A tryptophan, with its broad indole ring, sits on a helix of the target, a bacterial KaiB domain-containing protein, among aliphatic side chains and stretches of loop. Here variants of an 82-residue minibinder are ranked against this target, each compared with the best so far, called the current lead. Every structure and effect on binding is a computed estimate, presumably sensible but never measured.

Target sequence: MTPNATIELRLYKAGNAPNSVRAVANALALCNEHGQTQQCELEIIDVLEYPWRALQDGVLVTPTLLRIRPKPTVRVIGDLSERNTVLVALDMA

Starting binder: SDEDILFHLLLLRPLPGGRRRLGAFAVRRLRDGRHALDVVDVVDDDEDEDEEDDEEEFEAFFAGYSEAQIDAVIERAAALLA

Predicted complex (target, then binder):
Amino acid sequence: MTPNATIELRLYKAGNAPNSVRAVANALALCNEHGQTQQCELEIIDVLEYPWRALQDGVLVTPTLLRIRPKPTVRVIGDLSERNTVLVALDMA
Amino acid sequence: SDEDILFHLLLLRPLPGGRRRLGAFAVRRLRDGRHALDVVDVVDDDEDEDEEDDEEEFEAFFAGYSEAQIDAVIERAAALLA
Repeated sequence: MTPNATIELRLYKAGNAPNSVRAVANALALCNEHGQTQQCELEIIDVLEYPWRALQDGVLVTPTLLRIRPKPTVRVIGDLSERNTVLVALDMA
Repeated sequence: SDEDILFHLLLLRPLPGGRRRLGAFAVRRLRDGRHALDVVDVVDDDEDEDEEDDEEEFEAFFAGYSEAQIDAVIERAAALLA
């Protein structure tokens, strides 16, 4: 049995703006669907509460989803509504 | 709709004494295809600042910027979504 490779995702959002709400919902759906075959961890960070974390990760536009692991880091900007594009970018298709 | 927020933009501005100020802005598309920037929040390193109305915060944050320079910042940020 291969050890589960953990996909580590980090979503930066801004408050409860509609595009942030959509991004959160879409990120959760991605992680839940993929978690059937591979461990998926999602951290959601509101830049209005934790602005300096966004700067540490080089995030200047929200919403933005990062794949922290596996390397290399992948960035997907936007509300993640183009699901297949997002899955391909994250190598989760 | 043309009132939908497209994305939020984070801009960093240095302050005296090595402190930093972070502005969070909502970027909306207008009916004529231009973009509008609304201040959502302005946060300093120490987080004990809250105060001015949004218009004063916007003007202070962008002190020294022309309208054309602000538009250029918005257009560069919008290009990141392309």

The first design puts histidine in place of Leu22, on the binder's second strand. The starting binder cannot be placed reliably on the target, so its residues have no assignable contacts. The mutation is predicted to be harmful. The placement stays uncertain and offers no explanation.

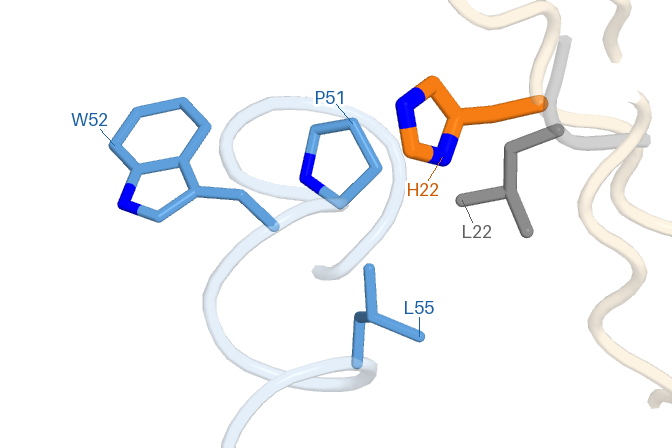
Histidine (orange) in place of binder Leu22 (gray), with target Pro51, Trp52 and Leu55 (blue). Each close-up shows one of several predicted models, with close polar atoms joined by dashes; the text goes by what most predictions agree on, which may be fewer bonds.

On the binder's second helix, the next design has asparagine in place of Ala77 and glutamine in place of Leu81. The pair is expected to hurt. No clear binding mode emerges, and the effects of the two polar substitutions cannot be separated.

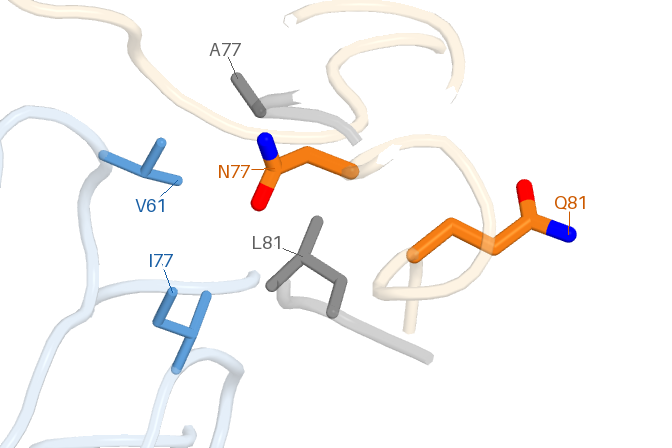
Asparagine and glutamine in place of Ala77 and Leu81, with target Val61 and Ile77 and the old binder overlaid on the new pose.

Lysine in place of Leu22 comes together with valine in place of Leu80, on the second helix. This design is expected to be a weaker binder. Valine generally suits helices less well than leucine, but without a dependable pose neither mutation can be blamed.

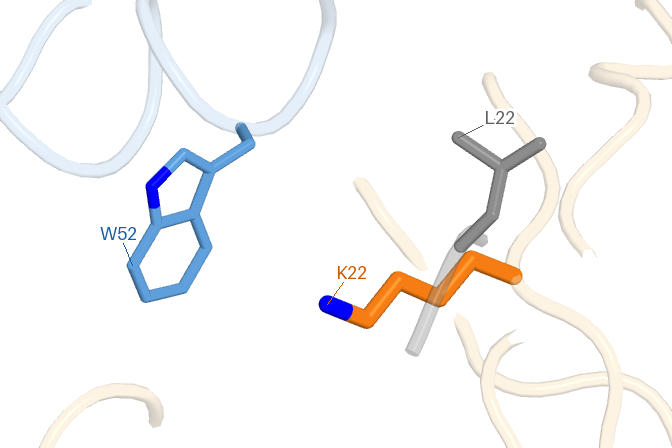
Lysine in place of Leu22, with target Trp52 and the old binder overlaid on the new pose.

On the binder's first strand, lysine in place of His8 is predicted to be harmful. The complex remains too uncertain to show why.

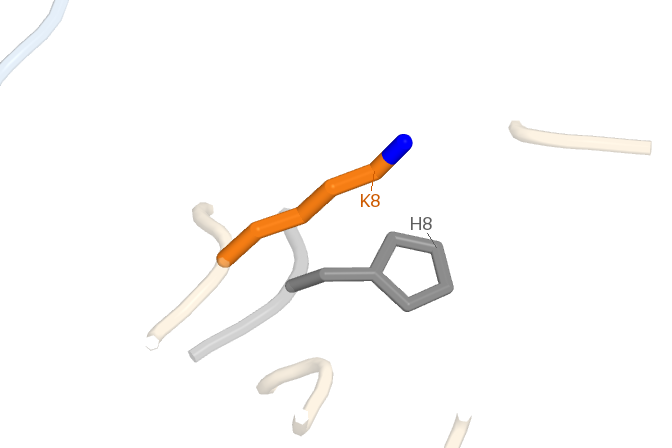
Lysine in place of His8, the old binder overlaid on the new pose, with no target residue near enough to draw.

Phenylalanine in place of Glu47 trades a charge for an aromatic ring in a binder loop. It is expected to hurt, again with no settled pose to interpret, and the starting binder remains the current lead.

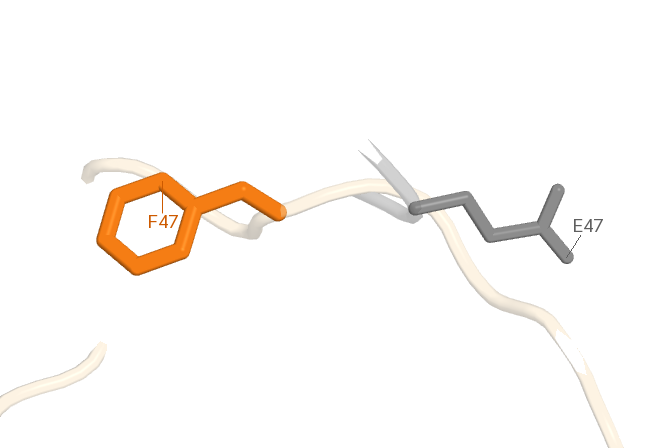
Phenylalanine in place of Glu47, the old binder overlaid on the new pose, with no target residue near enough to draw.

Glycine in place of Phe7 removes a side chain from the first strand. This is predicted to be very helpful, and the design becomes the current lead. The binder now has a defined pose, with Gly7 grazing target Asn19 and Thr62. Binder His8 and Leu10 form backbone hydrogen bonds with target Thr62 and Leu60, respectively. Such pairing needs a close approach, which the phenyl ring probably obstructs.

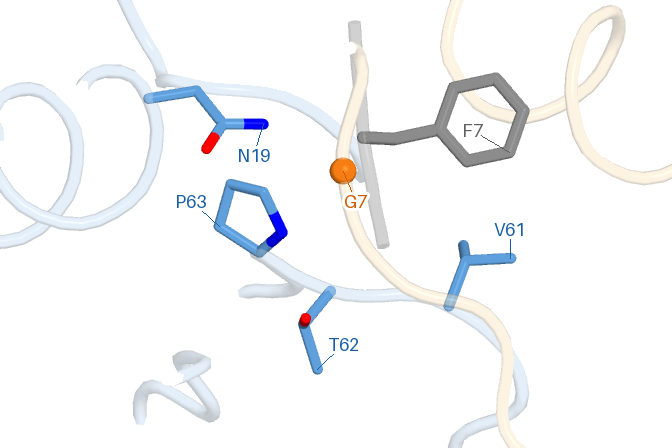
Glycine in place of Phe7, with target Asn19, Val61, Thr62 and Pro63.

Keeping Gly7, the next design has phenylalanine in place of Leu10 and valine in place of Leu80. Besides its backbone bond, Leu10 rests against target Val47, while Leu80 meets target Val61 and Ile77. A much weaker binder is expected. Phe10 keeps the old contacts and adds packing against target Leu60 and Thr62, whereas Val80 loses Val61. Either crowding at the paired strand or looser helix packing could be responsible.

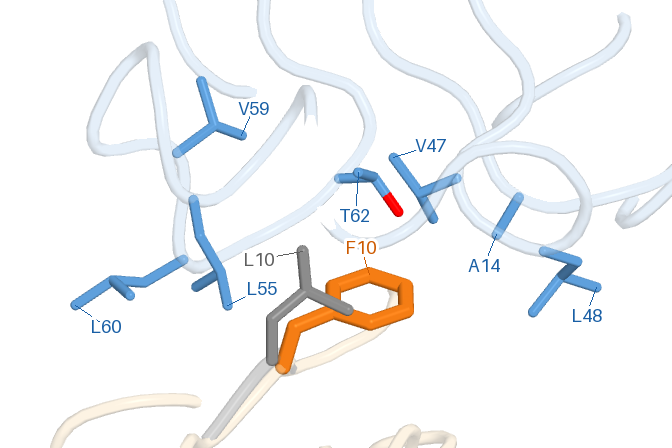
Phenylalanine in place of Leu10, with target Ala14, Val47, Leu48, Leu55, Val59, Leu60 and Thr62.

Arginine in place of Asp41 reverses the charge of a third-strand residue that only brushes target Leu48. The mutation is predicted to be harmless but no help, and is not kept. Arg41 lies against Leu48 and hydrogen bonds to its backbone, a gain perhaps offset by the cost of ordering a flexible side chain.

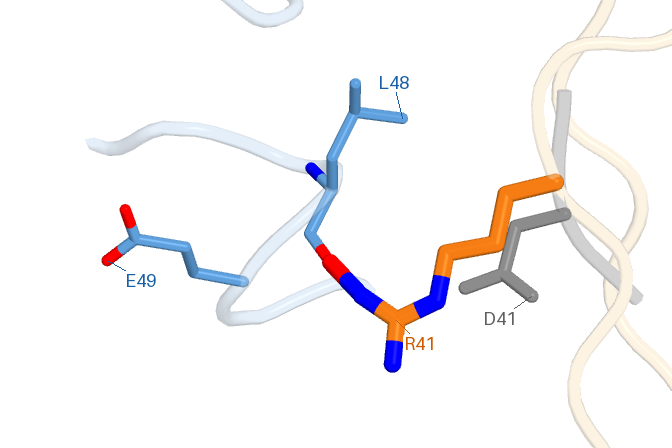
Arginine in place of Asp41, with target Leu48 and Glu49.

Tryptophan in place of Leu10 enlarges the residue that touches target Val47 and pairs with Leu60. It is expected to hurt badly. The binder loses its defined pose, suggesting that the indole does not fit where the two backbones meet.

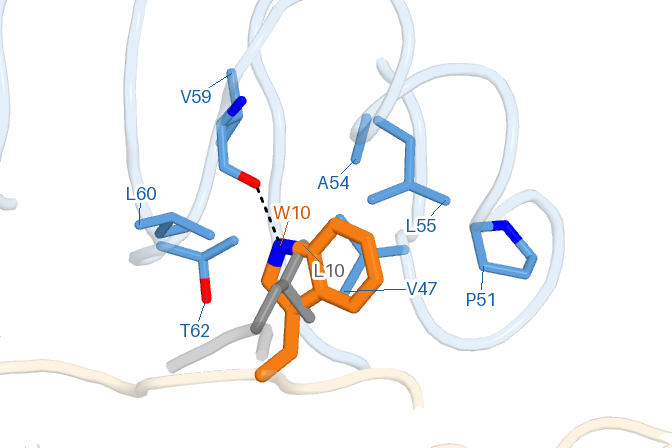
Tryptophan in place of Leu10, with target Val47, Pro51, Ala54, Leu55, Val59, Leu60 and Thr62.

Aspartate in place of Glu3 shortens a binder loop residue with no lasting target contact. Predicted binding is essentially unchanged, and the current lead stands. Asp3 keeps the charge and likewise finds no steady partner.

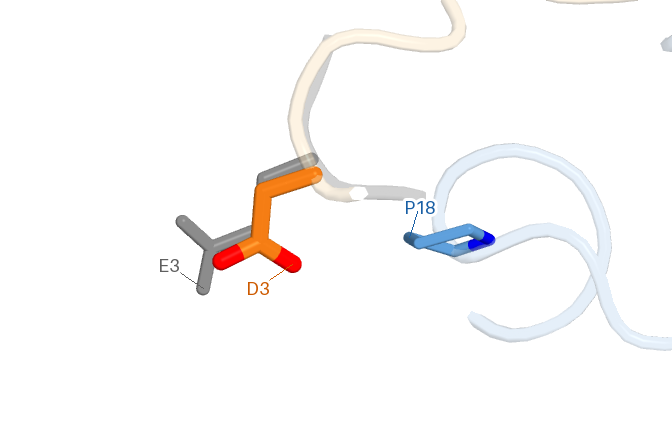
Aspartate in place of Glu3, with target Pro18.

Another design combines leucine in place of His8 with isoleucine in place of Ala24. His8 leans on target Ala14 and pairs with Thr62, while Ala24, on the second strand, skims target Leu48. The combination is predicted to be harmful. Leu8 keeps both interactions and Ile24 grazes target Val47 and Pro51, but binder Leu10 and Val40 lose their packing against Val47 and Leu48. Added bulk may displace these neighbours, although neither mutation is tested alone.

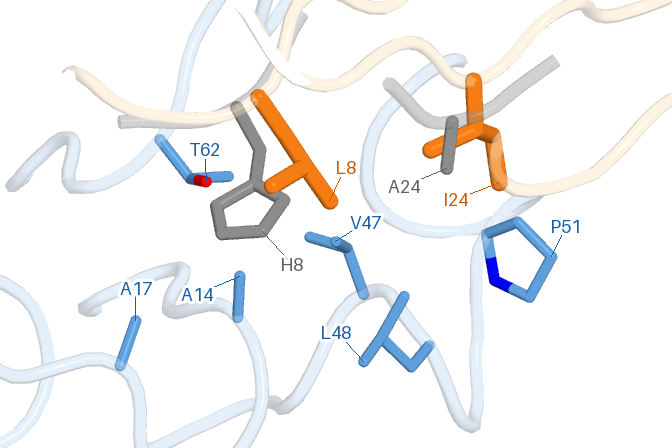
Leucine and isoleucine in place of His8 and Ala24, with target Ala14, Ala17, Val47, Leu48, Pro51 and Thr62.

Alanine in place of Asp41 removes the carboxylate beside target Leu48. This is expected neither to help nor to hurt, and is set aside. Ala41 makes no steady contact, so the aspartate's light touch probably contributes little.

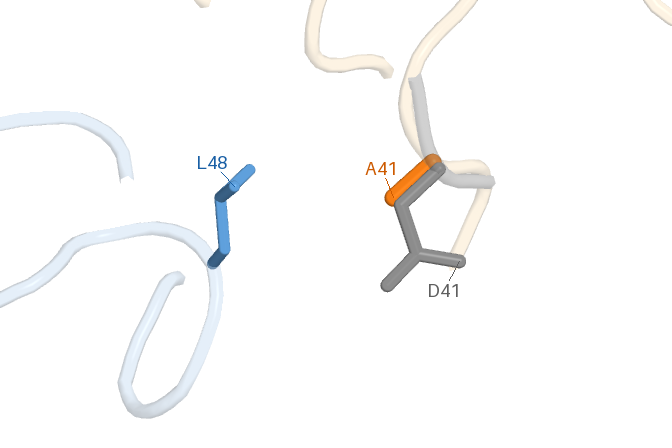
Alanine in place of Asp41, with target Leu48.

Arginine in place of Asp41 returns, now with glutamate in place of Asp45 in a binder loop. The two aspartates only just reach target Leu48 and Trp52, respectively. This design is expected to be a stronger binder and becomes the current lead. Arg41 again packs and hydrogen bonds at Leu48, and Glu45 settles against Trp52. Since arginine alone is neutral, glutamate's extra methylene likely makes the difference, possibly in cooperation with it.

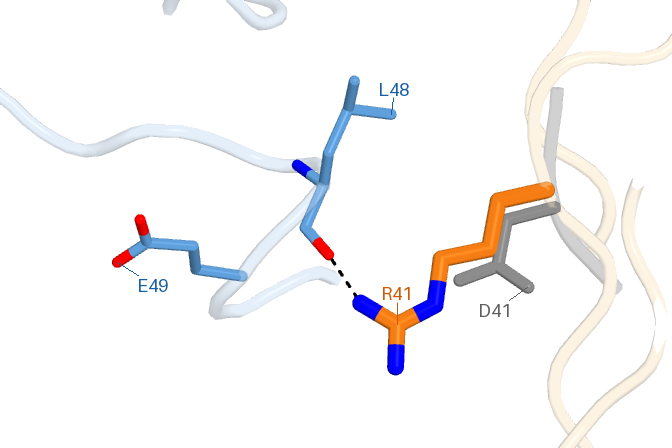
Arginine in place of Asp41, with target Leu48 and Glu49.

Isoleucine in place of Leu22 moves the branch point of a side chain that covers target Pro51, Trp52 and Leu55. The mutation is predicted to be harmless, with no gain, so leucine stays. Ile22 covers the same hydrophobic patch, which seems sufficient even though binder Leu12 loses its packing against Trp52.

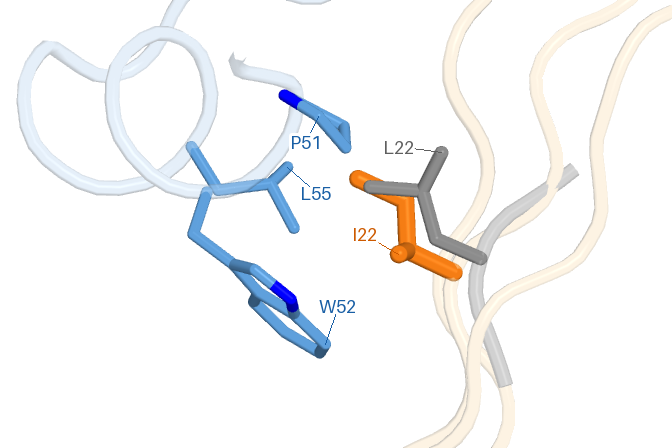
Isoleucine in place of Leu22, with target Pro51, Trp52 and Leu55.

Next come lysine in place of Arg20, on the second strand, and leucine in place of Asp44, on the third. Arg20 lies against target Trp52, which Asp44 merely brushes. Together the mutations are expected to hurt. Both new residues only graze the ring. Arginine's flat guanidinium group may suit an indole better than lysine's amine does, though Leu44 could share the blame.

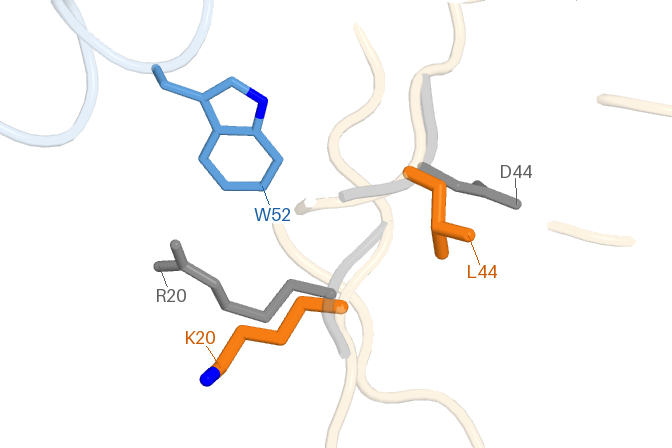
Lysine and leucine in place of Arg20 and Asp44, with target Trp52.

Phenylalanine in place of His8 is paired with aspartate in place of Glu45. The histidine engages target Ala14 and Thr62, and the glutamate target Trp52. The design is predicted to be a much weaker binder. Yet these interactions all persist, and Phe8 also reaches target Leu48, so the contacts do not explain the loss.

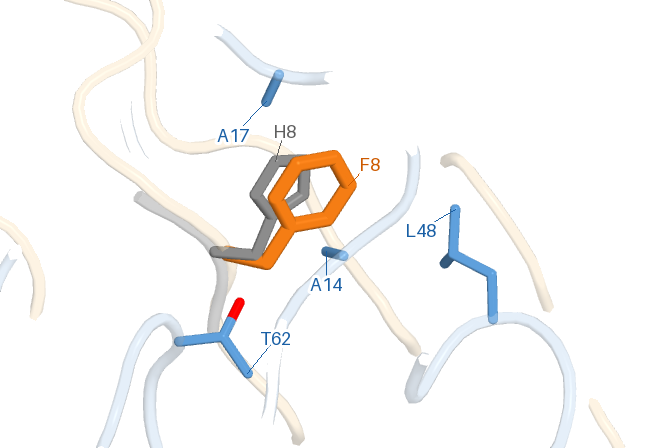
Phenylalanine in place of His8, with target Ala14, Ala17, Leu48 and Thr62.

Valine in place of Ala24 and alanine in place of Val40 shift bulk from the binder's third strand to its second. Ala24 skims target Leu48, whereas Val40 presses against it. The exchange is predicted to be helpful and is kept. Val24 now presses on Leu48 and Ala40 skims it, while binder Leu10 loses its packing against target Val47. The pair may accommodate Leu48 more comfortably, but neither mutation earns the credit alone.

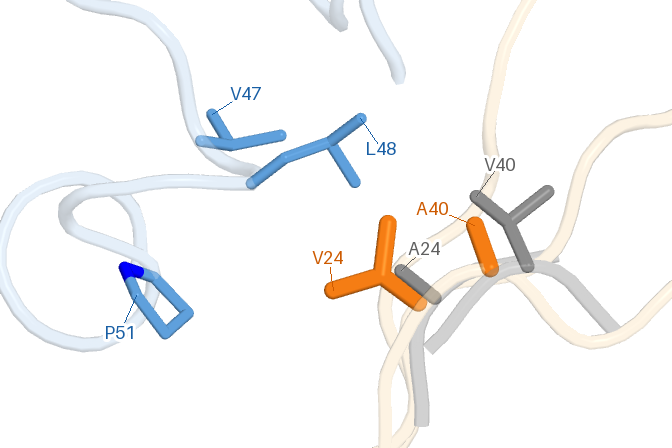
Valine and alanine in place of Ala24 and Val40, with target Val47, Leu48 and Pro51.

This design, carrying Gly7, Val24, Ala40, Arg41 and Glu45, is the best of the series. Its interface is modelled with confidence, and it is expected to be a far stronger binder than the start.

Final binder: SDEDILGHLLLLRPLPGGRRRLGVFAVRRLRDGRHALDVARVVDEDEDEDEEDDEEEFEAFFAGYSEAQIDAVIERAAALLA

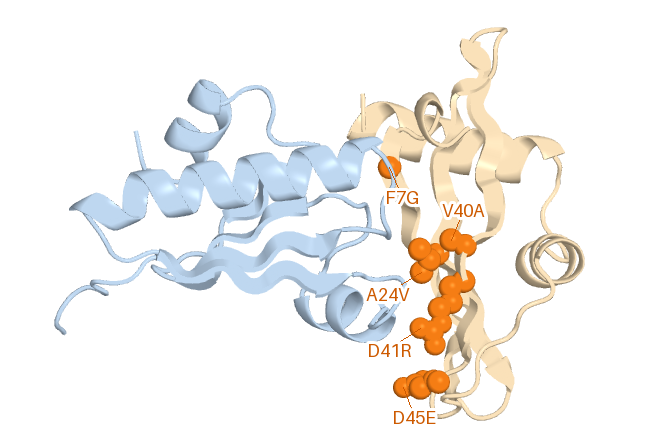
The final complex, with the target pale blue, the binder pale orange and side chains that differ from the start as orange spheres.

The predictions favor a binder whose first strand lies close along the target, with backbone hydrogen bonds from Leu6, His8 and Leu10 to target Asn19, Thr62 and Leu60. Glycine is much preferred to phenylalanine at position 7. Aromatic rings at position 10 are best avoided, and every design that replaces His8 fares worse, though most also carry a second mutation.

Around target Pro51, Trp52 and Leu55, the predictions favor aliphatic side chains at binder positions 12, 22 and 43, with leucine or isoleucine rather than a polar residue at 22. The long side chains of Arg20 and Glu45 add packing against the indole. Target Leu48 is best met by binder Arg41 and by Val24 paired with a small Ala40. On the second helix, Leu81 covers target Val61, and both it and Leu80 are safest retained. Throughout, a close fit appears to matter more than added bulk or extra contacts.